# Design review: an antibody Fv against UPF0102 protein KT71_10337

The starting design was a 226-residue antibody Fv that sat across a helical face and neighbouring loops of UPF0102 protein KT71_10337, from Gammaproteobacteria. All structures and outcomes here are model predictions, so experiments might show something different.

Target sequence: MVSGDDFEARSAALLKSYGLRILDTQYRCKAGEIDIIACDEHHLLFVEVRARRHRSHGGAAASVNRAKQCRIARCAAYFLNRHPQWCHLPCRFDVIAWEPGCAGQSFEARWIQAAFIT

Starting design: VH: QVQLVQSGAEVKKPGASVKVSCKAFGYTFTSSYIHWVRQAPGQGLEWVGWIYPGDGETNYAQKFQGRVTMTRDTSISTAYMELSRLRSDDTAVYYCARLFYDKKLPAIWGQGTMVTVSS VL: DIQMTQSPSSVSASVGDRVTIACRASESFFYIVNWYQQRPGKAPQLLIYANSHLASGVPSRFSGSGSGTDFTLTINSLQPEDFATYYCQQRLFYPSTFGGGTKLEIK

The predicted pose of the binder on its target:
Amino acid sequence: MVSGDDFEARSAALLKSYGLRILDTQYRCKAGEIDIIACDEHHLLFVEVRARRHRSHGGAAASVNRAKQCRIARCAAYFLNRHPQWCHLPCRFDVIAWEPGCAGQSFEARWIQAAFIT
Amino acid sequence: QVQLVQSGAEVKKPGASVKVSCKAFGYTFTSSYIHWVRQAPGQGLEWVGWIYPGDGETNYAQKFQGRVTMTRDTSISTAYMELSRLRSDDTAVYYCARLFYDKKLPAIWGQGTMVTVSS
Amino acid sequence: DIQMTQSPSSVSASVGDRVTIACRASESFFYIVNWYQQRPGKAPQLLIYANSHLASGVPSRFSGSGSGTDFTLTINSLQPEDFATYYCQQRLFYPSTFGGGTKLEIK
């Protein structure tokens, strides 16, 4: 866990810069948690934010294990049942992975759209 | 009055292609997804894919990937589904639909288009 | 692909009866389910969305319940116009998949 950096807030800002509306952050239900819920005119997005101290190859930092995918899906289903106004949008499950840049000390984002379940 | 009106029945030989049209009335065509769903005789419903008419973005079921193409013409509020390399098991009624409910916009289905593939 | 298994595949009932139709997902995720009614020779129509919400104009004798992988549609006090085929559909993941259908026939 990279505690000094608020990667969830940075991810929300990144999504906003691409024109997405942030509906909620750190959405919790009794079965789990979703880091960011966002939308545009095309999709309702459920976004998992991940960060690592060291660079990885092949997107290993972007991987979300099956148990975590299940918990995210449970929270997404709960959200849609409670907020049916969003049911007209197709859902998508994305990952934003943060890793140190090759040349510098700053973290770089990798936004993997439709990262799991699709 | 919101409705989706589809083109007429088609009879095709195996190996041919078919293009089904779906004209939208009574709502903003470019702001709602059009889903395509088929139903073989005596069988259940099978999702084929969707198109977002605003920009033409599509999503196809894997079973149809490479054989289906969904397009639209926004000037006449019409969506199209083309299925190529037809086989006898593609015989079905093909529906266009706004599948999902929004309190402001009803879910609606076209009347269906029968496509028969026979030699 | 997520399979949705409906049971029973058909049911015979009388006007005034209570009927329950089940729908189960093949994988241990959590789903959002819609229900559709299809009368013979007609296109399907949305009945229930997001597990339990009635679509506009649907009579209150219809109700949906369930969560996770198991969902039910209940029809209280069956009416003559309710004899039709009913389909569930999961809509959280793509491809969006339908159950095999349940045909409700008059006894």
């Amino acid at each position: 866990m990279v505690s000094g950096d608020d990667f969830e807030a940075r991810s929300a800002a990144l999504l906003k810069s691409y024109g997405l509306r942030i509906l909620d952050t750190q959405y919790r239900c009794k079965a789990g948690e979703i880091d960011i819920i966002a939308c545009d005119e095309h999709h309702l997005l459920f976004v998992e934010v991940r960060a690592r101290r060291h660079r990885s190859h092949g997107g290993a930092a972007a991987s979300v294990n099956r148990a975590k995918q299940c918990r995210i899906a449970r929270c997404a289903a709960y959200f849609l049942n409670r907020h049916p106004q969003w049911c007209h949008l197709p859902c998508r499950f994305d990952v934003i992975a943060w890793e140190p840049g090759c040349a510098g000390q700053s973290f770089e984002a990798r936004w993997i759209q439709a990262a799991f379940i699709t | 009055q919101v409705q989706l009106v589809q083109s007429g029945a088609e009879v095709k030989k195996p190996g041919a292609s078919v293009k089904v049209s779906c004209k939208a009335f009574g709502y903003t065509f470019t702001s709602s997804y059009i889903h395509w769903v088929r139903q073989a005789p005596g069988q259940g419903l099978e999702w084929v894919g969707w198109i977002y008419p605003g920009d033409g973005e599509t999503n196809y079921a894997q079973k149809f990937q490479g054989r289906v193409t969904m397009t639209r013409d926004t000037s006449i509020s019409t969506a199209y589904m083309e299925l190529s390399r037809l086989r006898s098991d593609d015989t079905a009624v093909y529906y266009c639909a706004r599948l999902f409910y929004d309190k402001k916009l009803p879910a609606i289905w076209g009347q269906g288009t029968m496509v028969t593939v026979s030699s | 692909d997520i399979q949705m298994t409906q049971s029973p595949s058909s049911v015979s009932a009388s006007v005034g009866d209570r009927v329950t139709i089940a729908c189960r997902a093949s994988e241990s995720f959590f789903y959002i389910v819609n229900w559709y009614q299809q009368r013979p020779g007609k296109a399907p129509q949305l009945l229930i969305y997001a597990n339990s919400h009635l679509a506009s104009g649907v009579p209150s004798r219809f109700s949906g319940s369930g969560s996770g992988t198991d969902f039910t549609l209940t029809i209280n006090s069956l009416q003559p116009e309710d004899f039709a085929t009913y389909y569930c559909q999961q809509r959280l993941f793509y491809p969006s998949t339908f159950g095999g259908g349940t045909k409700l026939e008059i006894k």

Numbering runs sequentially along each chain, not by an antibody scheme. The light chain covered the helical face: its F29, F30 and I32 lay along target R66 to N81, while its L92 and F93 met the target's own F93. Light-chain R91 hydrogen-bonded to the backbone of target C87 and L89. On the loops, heavy-chain Y33, Y52, D55 and E57 gathered around target H42, and heavy-chain Y33 and W50 rested against target P90.

## Trial 1: heavy-chain W50H + light-chain Y31K

Against the starting design, this pair was at a large disadvantage in predicted binding. Heavy-chain W50, in CDR-H2, had covered target P90, while light-chain Y31 had only grazed target A77. The variant could not be placed reliably. A smaller, more polar ring may cover proline poorly, but neither swap was tested alone.

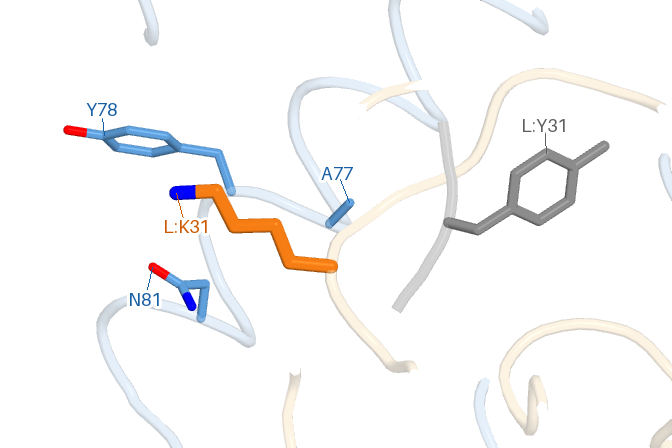
Light-chain Y31K laid onto the earlier pose, with the old side chain gray, the new one orange, and target A77, Y78 and N81 blue. These views use one predicted model apiece and draw its polar contacts as dashes; the text goes by what most predictions agree on, which may be fewer bonds.

## Trial 2: heavy-chain W50P + heavy-chain F100L

These swaps greatly weakened predicted binding. They replaced the rings lying against target P90 and against target C87 and H88, and no dependable pose emerged. Proline offers little reach and restricts the backbone, so it may have disturbed CDR-H2.

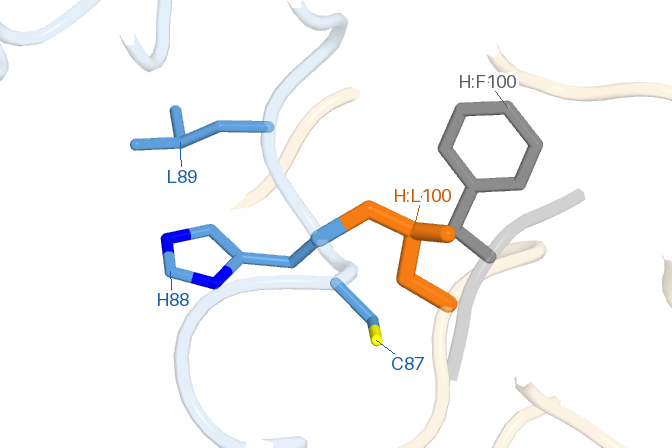
Heavy-chain F100L beside target C87, H88 and L89.

## Trial 3: heavy-chain W50L + light-chain F30L

With these swaps, the binder was predicted to grip far worse, and the start remained the running best. Leucine kept both sites hydrophobic but removed the flat faces that had met target P90 and target C70 and R74. The new contacts were uncertain. Three losses involving heavy-chain W50 suggested a sensitive position, though each included another swap.

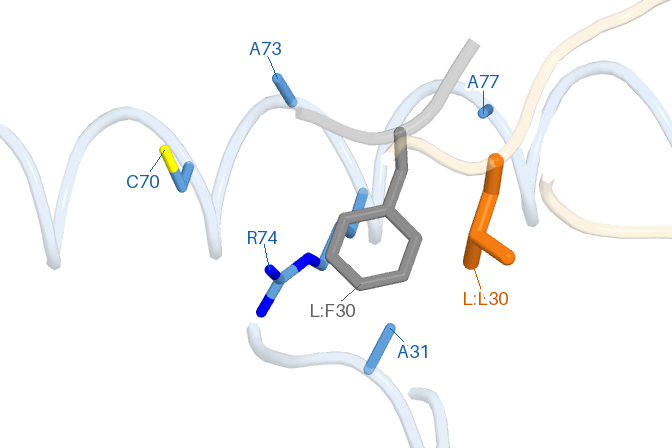
Light-chain F30L near target C70, A73, R74 and A77.

## Trial 4: light-chain R91K + light-chain S96Y

This CDR-L3 change increased predicted affinity and became the running best. Light-chain K91 kept arginine's hydrogen bonds to the backbone of target C87 and L89, a natural job for an ammonium group. Light-chain Y96 reached target P90, where serine had made no lasting contact, and light-chain Y94 left that proline. Heavy-chain Y101 also met target P84. Aromatic rings sit well against proline, which may explain the gain, but the swaps were not separated.

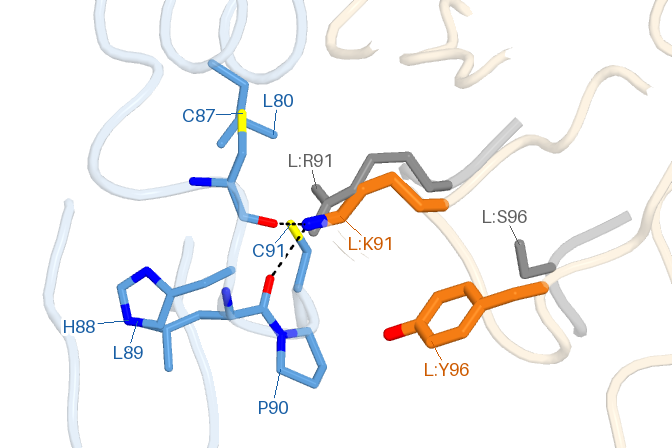
Light-chain R91K + S96Y with target C87, H88, L89 and P90.

## Trial 5: light-chain E27W + light-chain S28N

Predicted binding favored the running best over this variant. Light-chain E27, in CDR-L1, had formed a salt bridge with target R66; tryptophan instead leaned on target R66 and T118. Light-chain position 28 stayed marginal, and light-chain F29 lost target I117. The added bulk may have been a poor exchange for the charge pair.

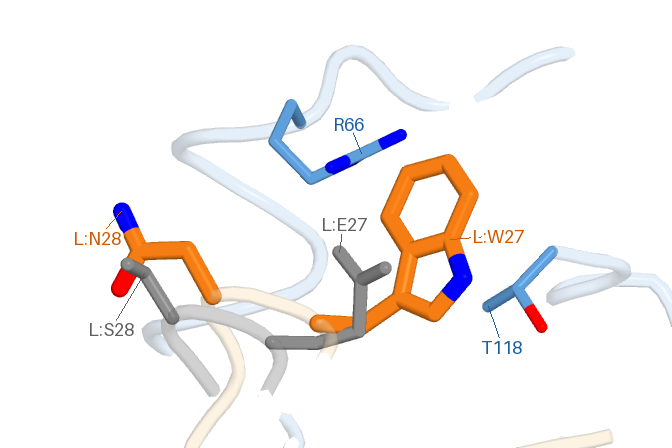
Light-chain E27W + S28N near target R66 and T118.

## Trial 6: heavy-chain F100T + light-chain F29Q

These swaps left predicted binding about the same and were not kept. Heavy-chain T100 still met target H88. Light-chain F29 had lain against target R66, Q69, C70 and I117, whereas glutamine only brushed that area. Either the rings contributed less than their contacts implied, or new contacts, such as light-chain I32 with target N81, compensated.

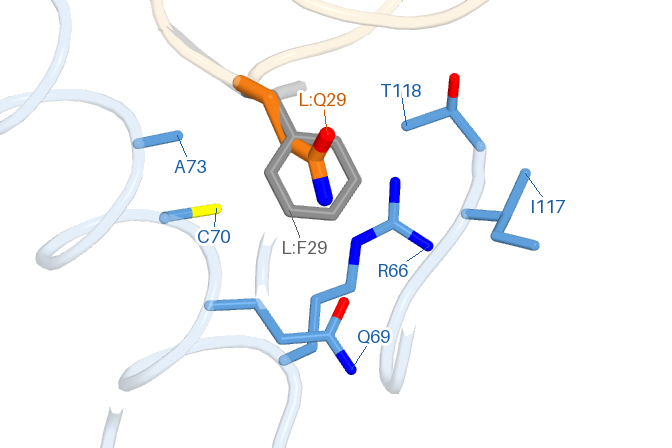
Light-chain F29Q among target R66, Q69, C70, A73, I117 and T118.

## Trial 7: heavy-chain E57K + light-chain F29W

With this pair, the modelled grip was about the same, and the running best stood. Heavy-chain position 57 stayed against target H42 despite the charge reversal. Light-chain W29 reached target A73 and T118 in place of I117. Contacts were also added elsewhere, so the contacts alone did not explain the tie.

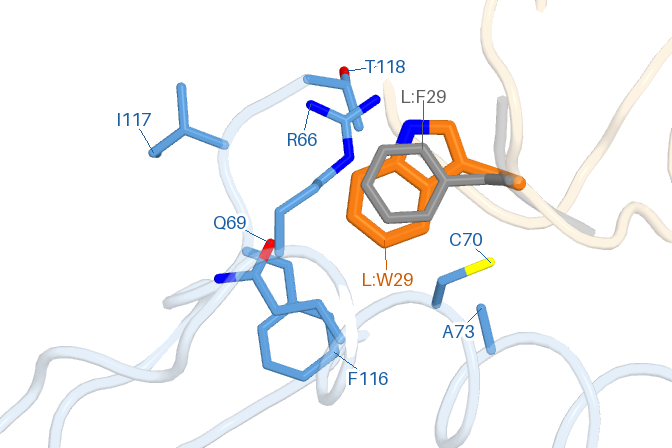
Light-chain F29W among target R66, Q69, C70, A73, I117 and T118.

## Trial 8: heavy-chain D102F + light-chain L92Y

This change sharply decreased predicted affinity. Heavy-chain D102 had touched target H88, and light-chain L92 had nestled among target A73, C91 and F93. No trustworthy placement was found for the variant. Tyrosine may be too long for leucine's niche, although replacing the CDR-H3 aspartate could also have hurt.

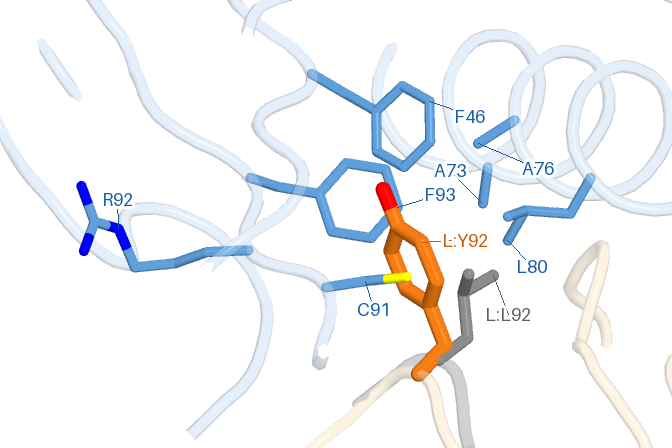
Light-chain L92Y laid onto the earlier pose, near target A73, A76, L80, C91 and F93.

## Trial 9: light-chain Y31M + light-chain Y96D

The running best held a large predicted advantage over this variant. Light-chain Y31 had only skimmed target A77, whereas light-chain Y96 had covered target P90. The variant's position was unresolved, but a carboxylate is costly to bury against nonpolar proline, making Y96D a plausible cause.

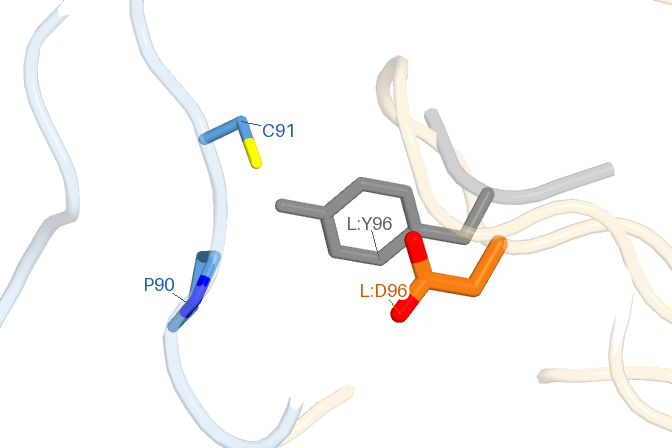
Light-chain Y96D beside target P90 and C91.

## Trial 10: light-chain F29M + light-chain L92Y

These swaps weakened predicted binding severely. They altered the residues lying along target R66 to C70 and beside target F93, and left no credible pose. Light-chain position 29 had tolerated both glutamine and tryptophan, while L92Y had now appeared in two large losses. Crowding at light-chain position 92 was the likelier explanation.

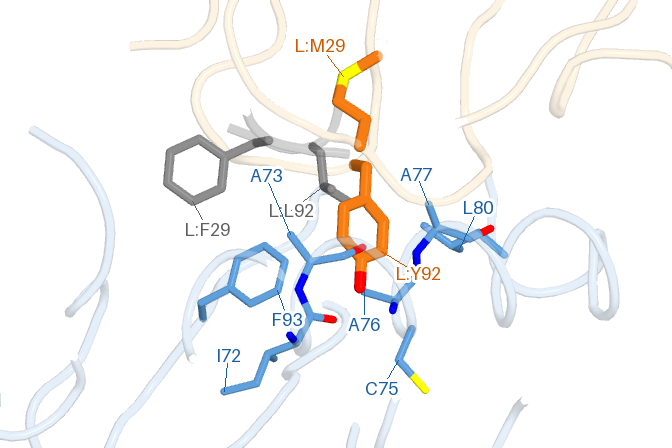
Light-chain F29M + L92Y laid onto the earlier pose, near target A73, A76, L80 and F93.

## Trial 11: heavy-chain Y52H + heavy-chain D55S + heavy-chain K103E

With these swaps, the binder was predicted to grip better, and all three were carried forward. Heavy-chain H52 stayed against target H42. Heavy-chain S55 gave up aspartate's hydrogen bond to that histidine, but also removed a negative charge close to target E41. Heavy-chain E103 met target Q85, where lysine had found no steady partner.

Relief of repulsion and the new CDR-H3 contact may both have helped. Light-chain E27 lost its salt bridge to target R66 as light-chain S28 gained a backbone hydrogen bond there, so that bridge appeared dispensable.

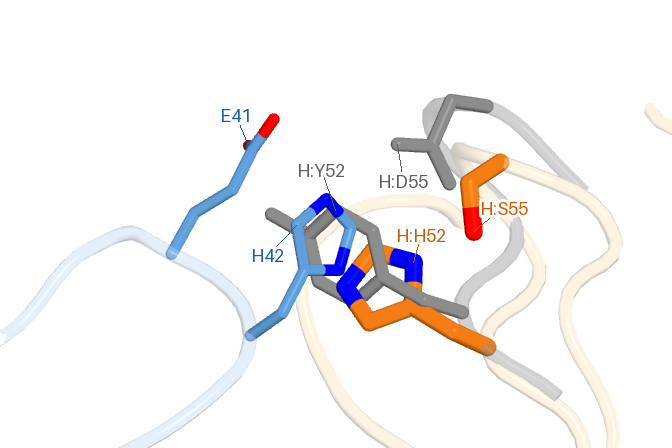
Heavy-chain Y52H + D55S beside target E41 and H42.

## Trial 12: heavy-chain W50Y + light-chain N51D

This change raised computed affinity and became the running best. Heavy-chain Y50 still covered target P90, consistent with that site suiting a broad aromatic face. Light-chain D51, in CDR-L2, just reached target N81, where asparagine had made no steady contact. Light-chain K91 and F93 gained packing against target C87 and F93 respectively, while light-chain S52 lost a hydrogen bond to target N81. These shifts did not reveal which swap mattered.

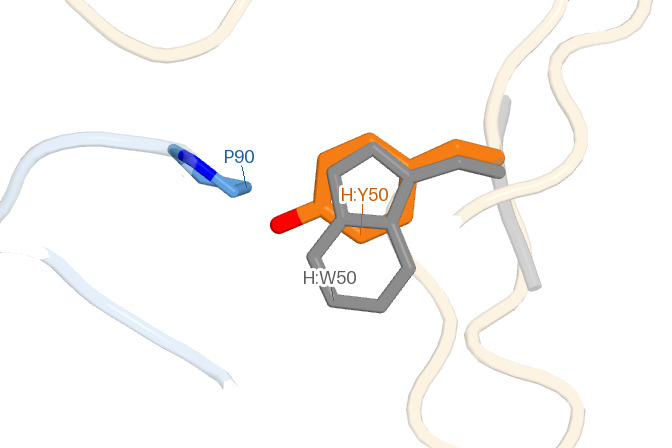
Heavy-chain W50Y beside target P90.

## Trial 13: heavy-chain Y33N + heavy-chain Y50R + heavy-chain Y101D

The predicted comparison went heavily to the running best. Heavy-chain Y33 had hydrogen-bonded to the backbone of target H42 and shared target P90 with heavy-chain Y50. Heavy-chain Y101 had rested on target P84 and paired backbones with target H88. The variant had no convincing placement, perhaps because three polar replacements stripped away too much aromatic surface.

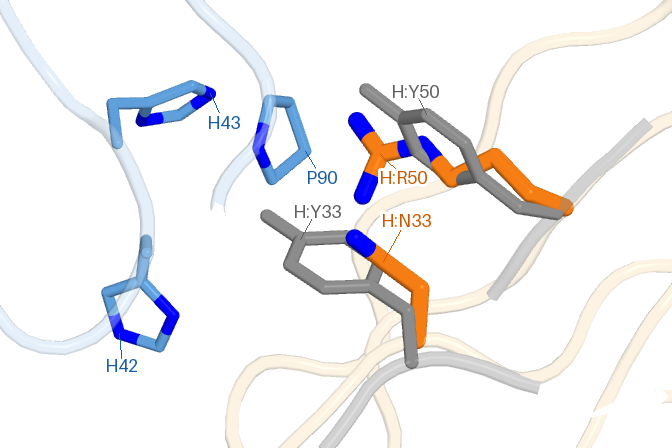
Heavy-chain Y33N + Y50R laid onto the earlier pose, near target H42, H43 and P90.

## Trial 14: light-chain H53Y + light-chain K91H

These swaps made modelled binding much weaker. Both original residues had hydrogen-bonded to the target backbone: light-chain H53 at target N81, and light-chain K91 at target C87 and L89. New contacts could not be assigned. Histidine is shorter than lysine and mostly neutral, so it may have failed to make those bonds, though the bulkier tyrosine could also have interfered.

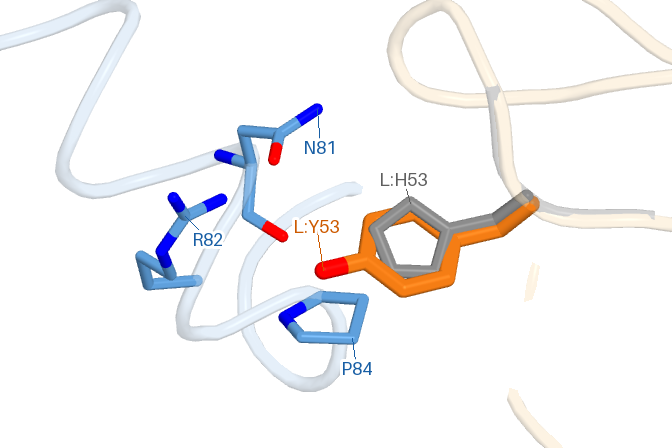
Light-chain H53Y laid onto the earlier pose, near target N81, R82 and P84.

## Trial 15: heavy-chain Y33M + light-chain Y31T + light-chain F93G

With these swaps, the expected grip was far worse. Methionine lacks the ring and hydroxyl that heavy-chain Y33 had presented to target H42 and P90. Light-chain Y31 had touched target T118, and light-chain F93 had covered target F93, I117 and T118. No reliable pose remained; lost packing at any of these sites, or glycine's flexibility, could have been responsible.

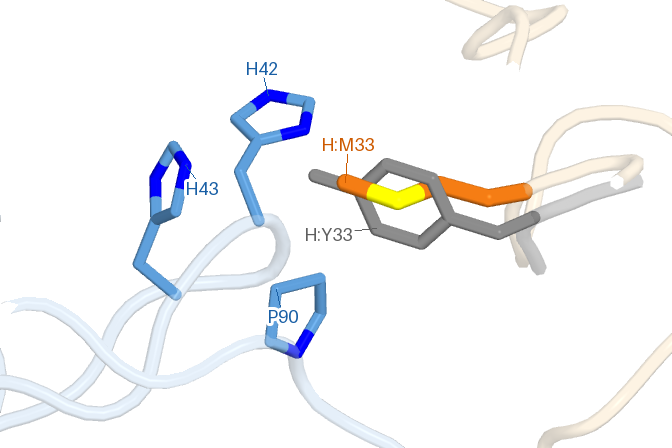
Heavy-chain Y33M laid onto the earlier pose, near target H42, H43 and P90.

## Trial 16: heavy-chain S55N + heavy-chain Y101P + light-chain F29N

This change did not appreciably alter predicted affinity and was not kept. Heavy-chain N55 met target H42 more fully than serine had. Heavy-chain P101 lost target P84 and the backbone bond to target H88, and light-chain N29 only skimmed the helix. New light-chain contacts with target N81 and P84 may have offset those losses.

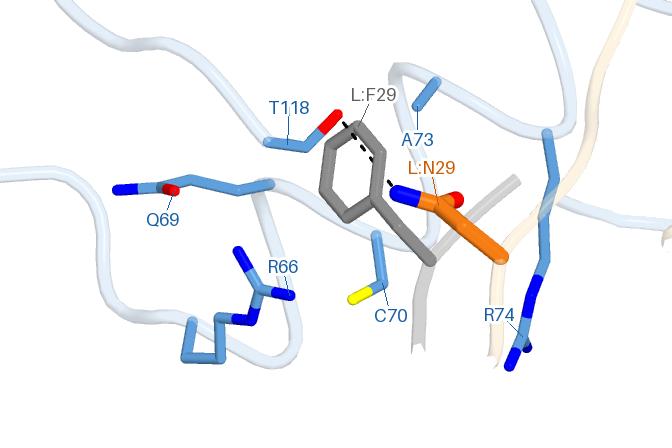
Light-chain F29N among target R66, Q69, C70, A73, R74 and T118.

## The best design

The best design came from trial 12 and was predicted to bind far better than the start, with a confidently modelled interface. It carried heavy-chain W50Y + Y52H + D55S + K103E and light-chain N51D + R91K + S96Y.

Final design: VH: QVQLVQSGAEVKKPGASVKVSCKAFGYTFTSSYIHWVRQAPGQGLEWVGYIHPGSGETNYAQKFQGRVTMTRDTSISTAYMELSRLRSDDTAVYYCARLFYDEKLPAIWGQGTMVTVSS VL: DIQMTQSPSSVSASVGDRVTIACRASESFFYIVNWYQQRPGKAPQLLIYADSHLASGVPSRFSGSGSGTDFTLTINSLQPEDFATYYCQQKLFYPYTFGGGTKLEIK

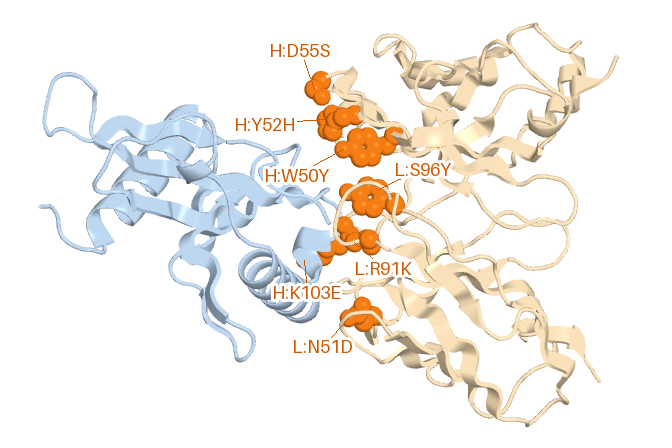
The whole final complex, with the target pale blue, the binder pale orange and side chains that differ from the start as orange spheres.

## What this target wants

Every trial combined swaps, so preferences at single positions remain inferences. The predictions favored aromatic cover around target P90, with tyrosines at heavy-chain 33 and 50 and light-chain 96. They also favored a long, positive hydrogen-bond donor at light-chain 91 for the backbone of target C87 and L89, and leucine and phenylalanine at light-chain 92 and 93 beside target F93. A neutral heavy-chain 55 near target E41 and glutamate at heavy-chain 103 near target Q85 accompanied a gain.

Light-chain 29 accepted both large and polar side chains despite its broad contacts, and heavy-chain 57, 100 and 101 each changed within a tie. The predictions argued against tyrosine at light-chain 92, histidine at light-chain 91, and small or charged replacements for the rings around target P90.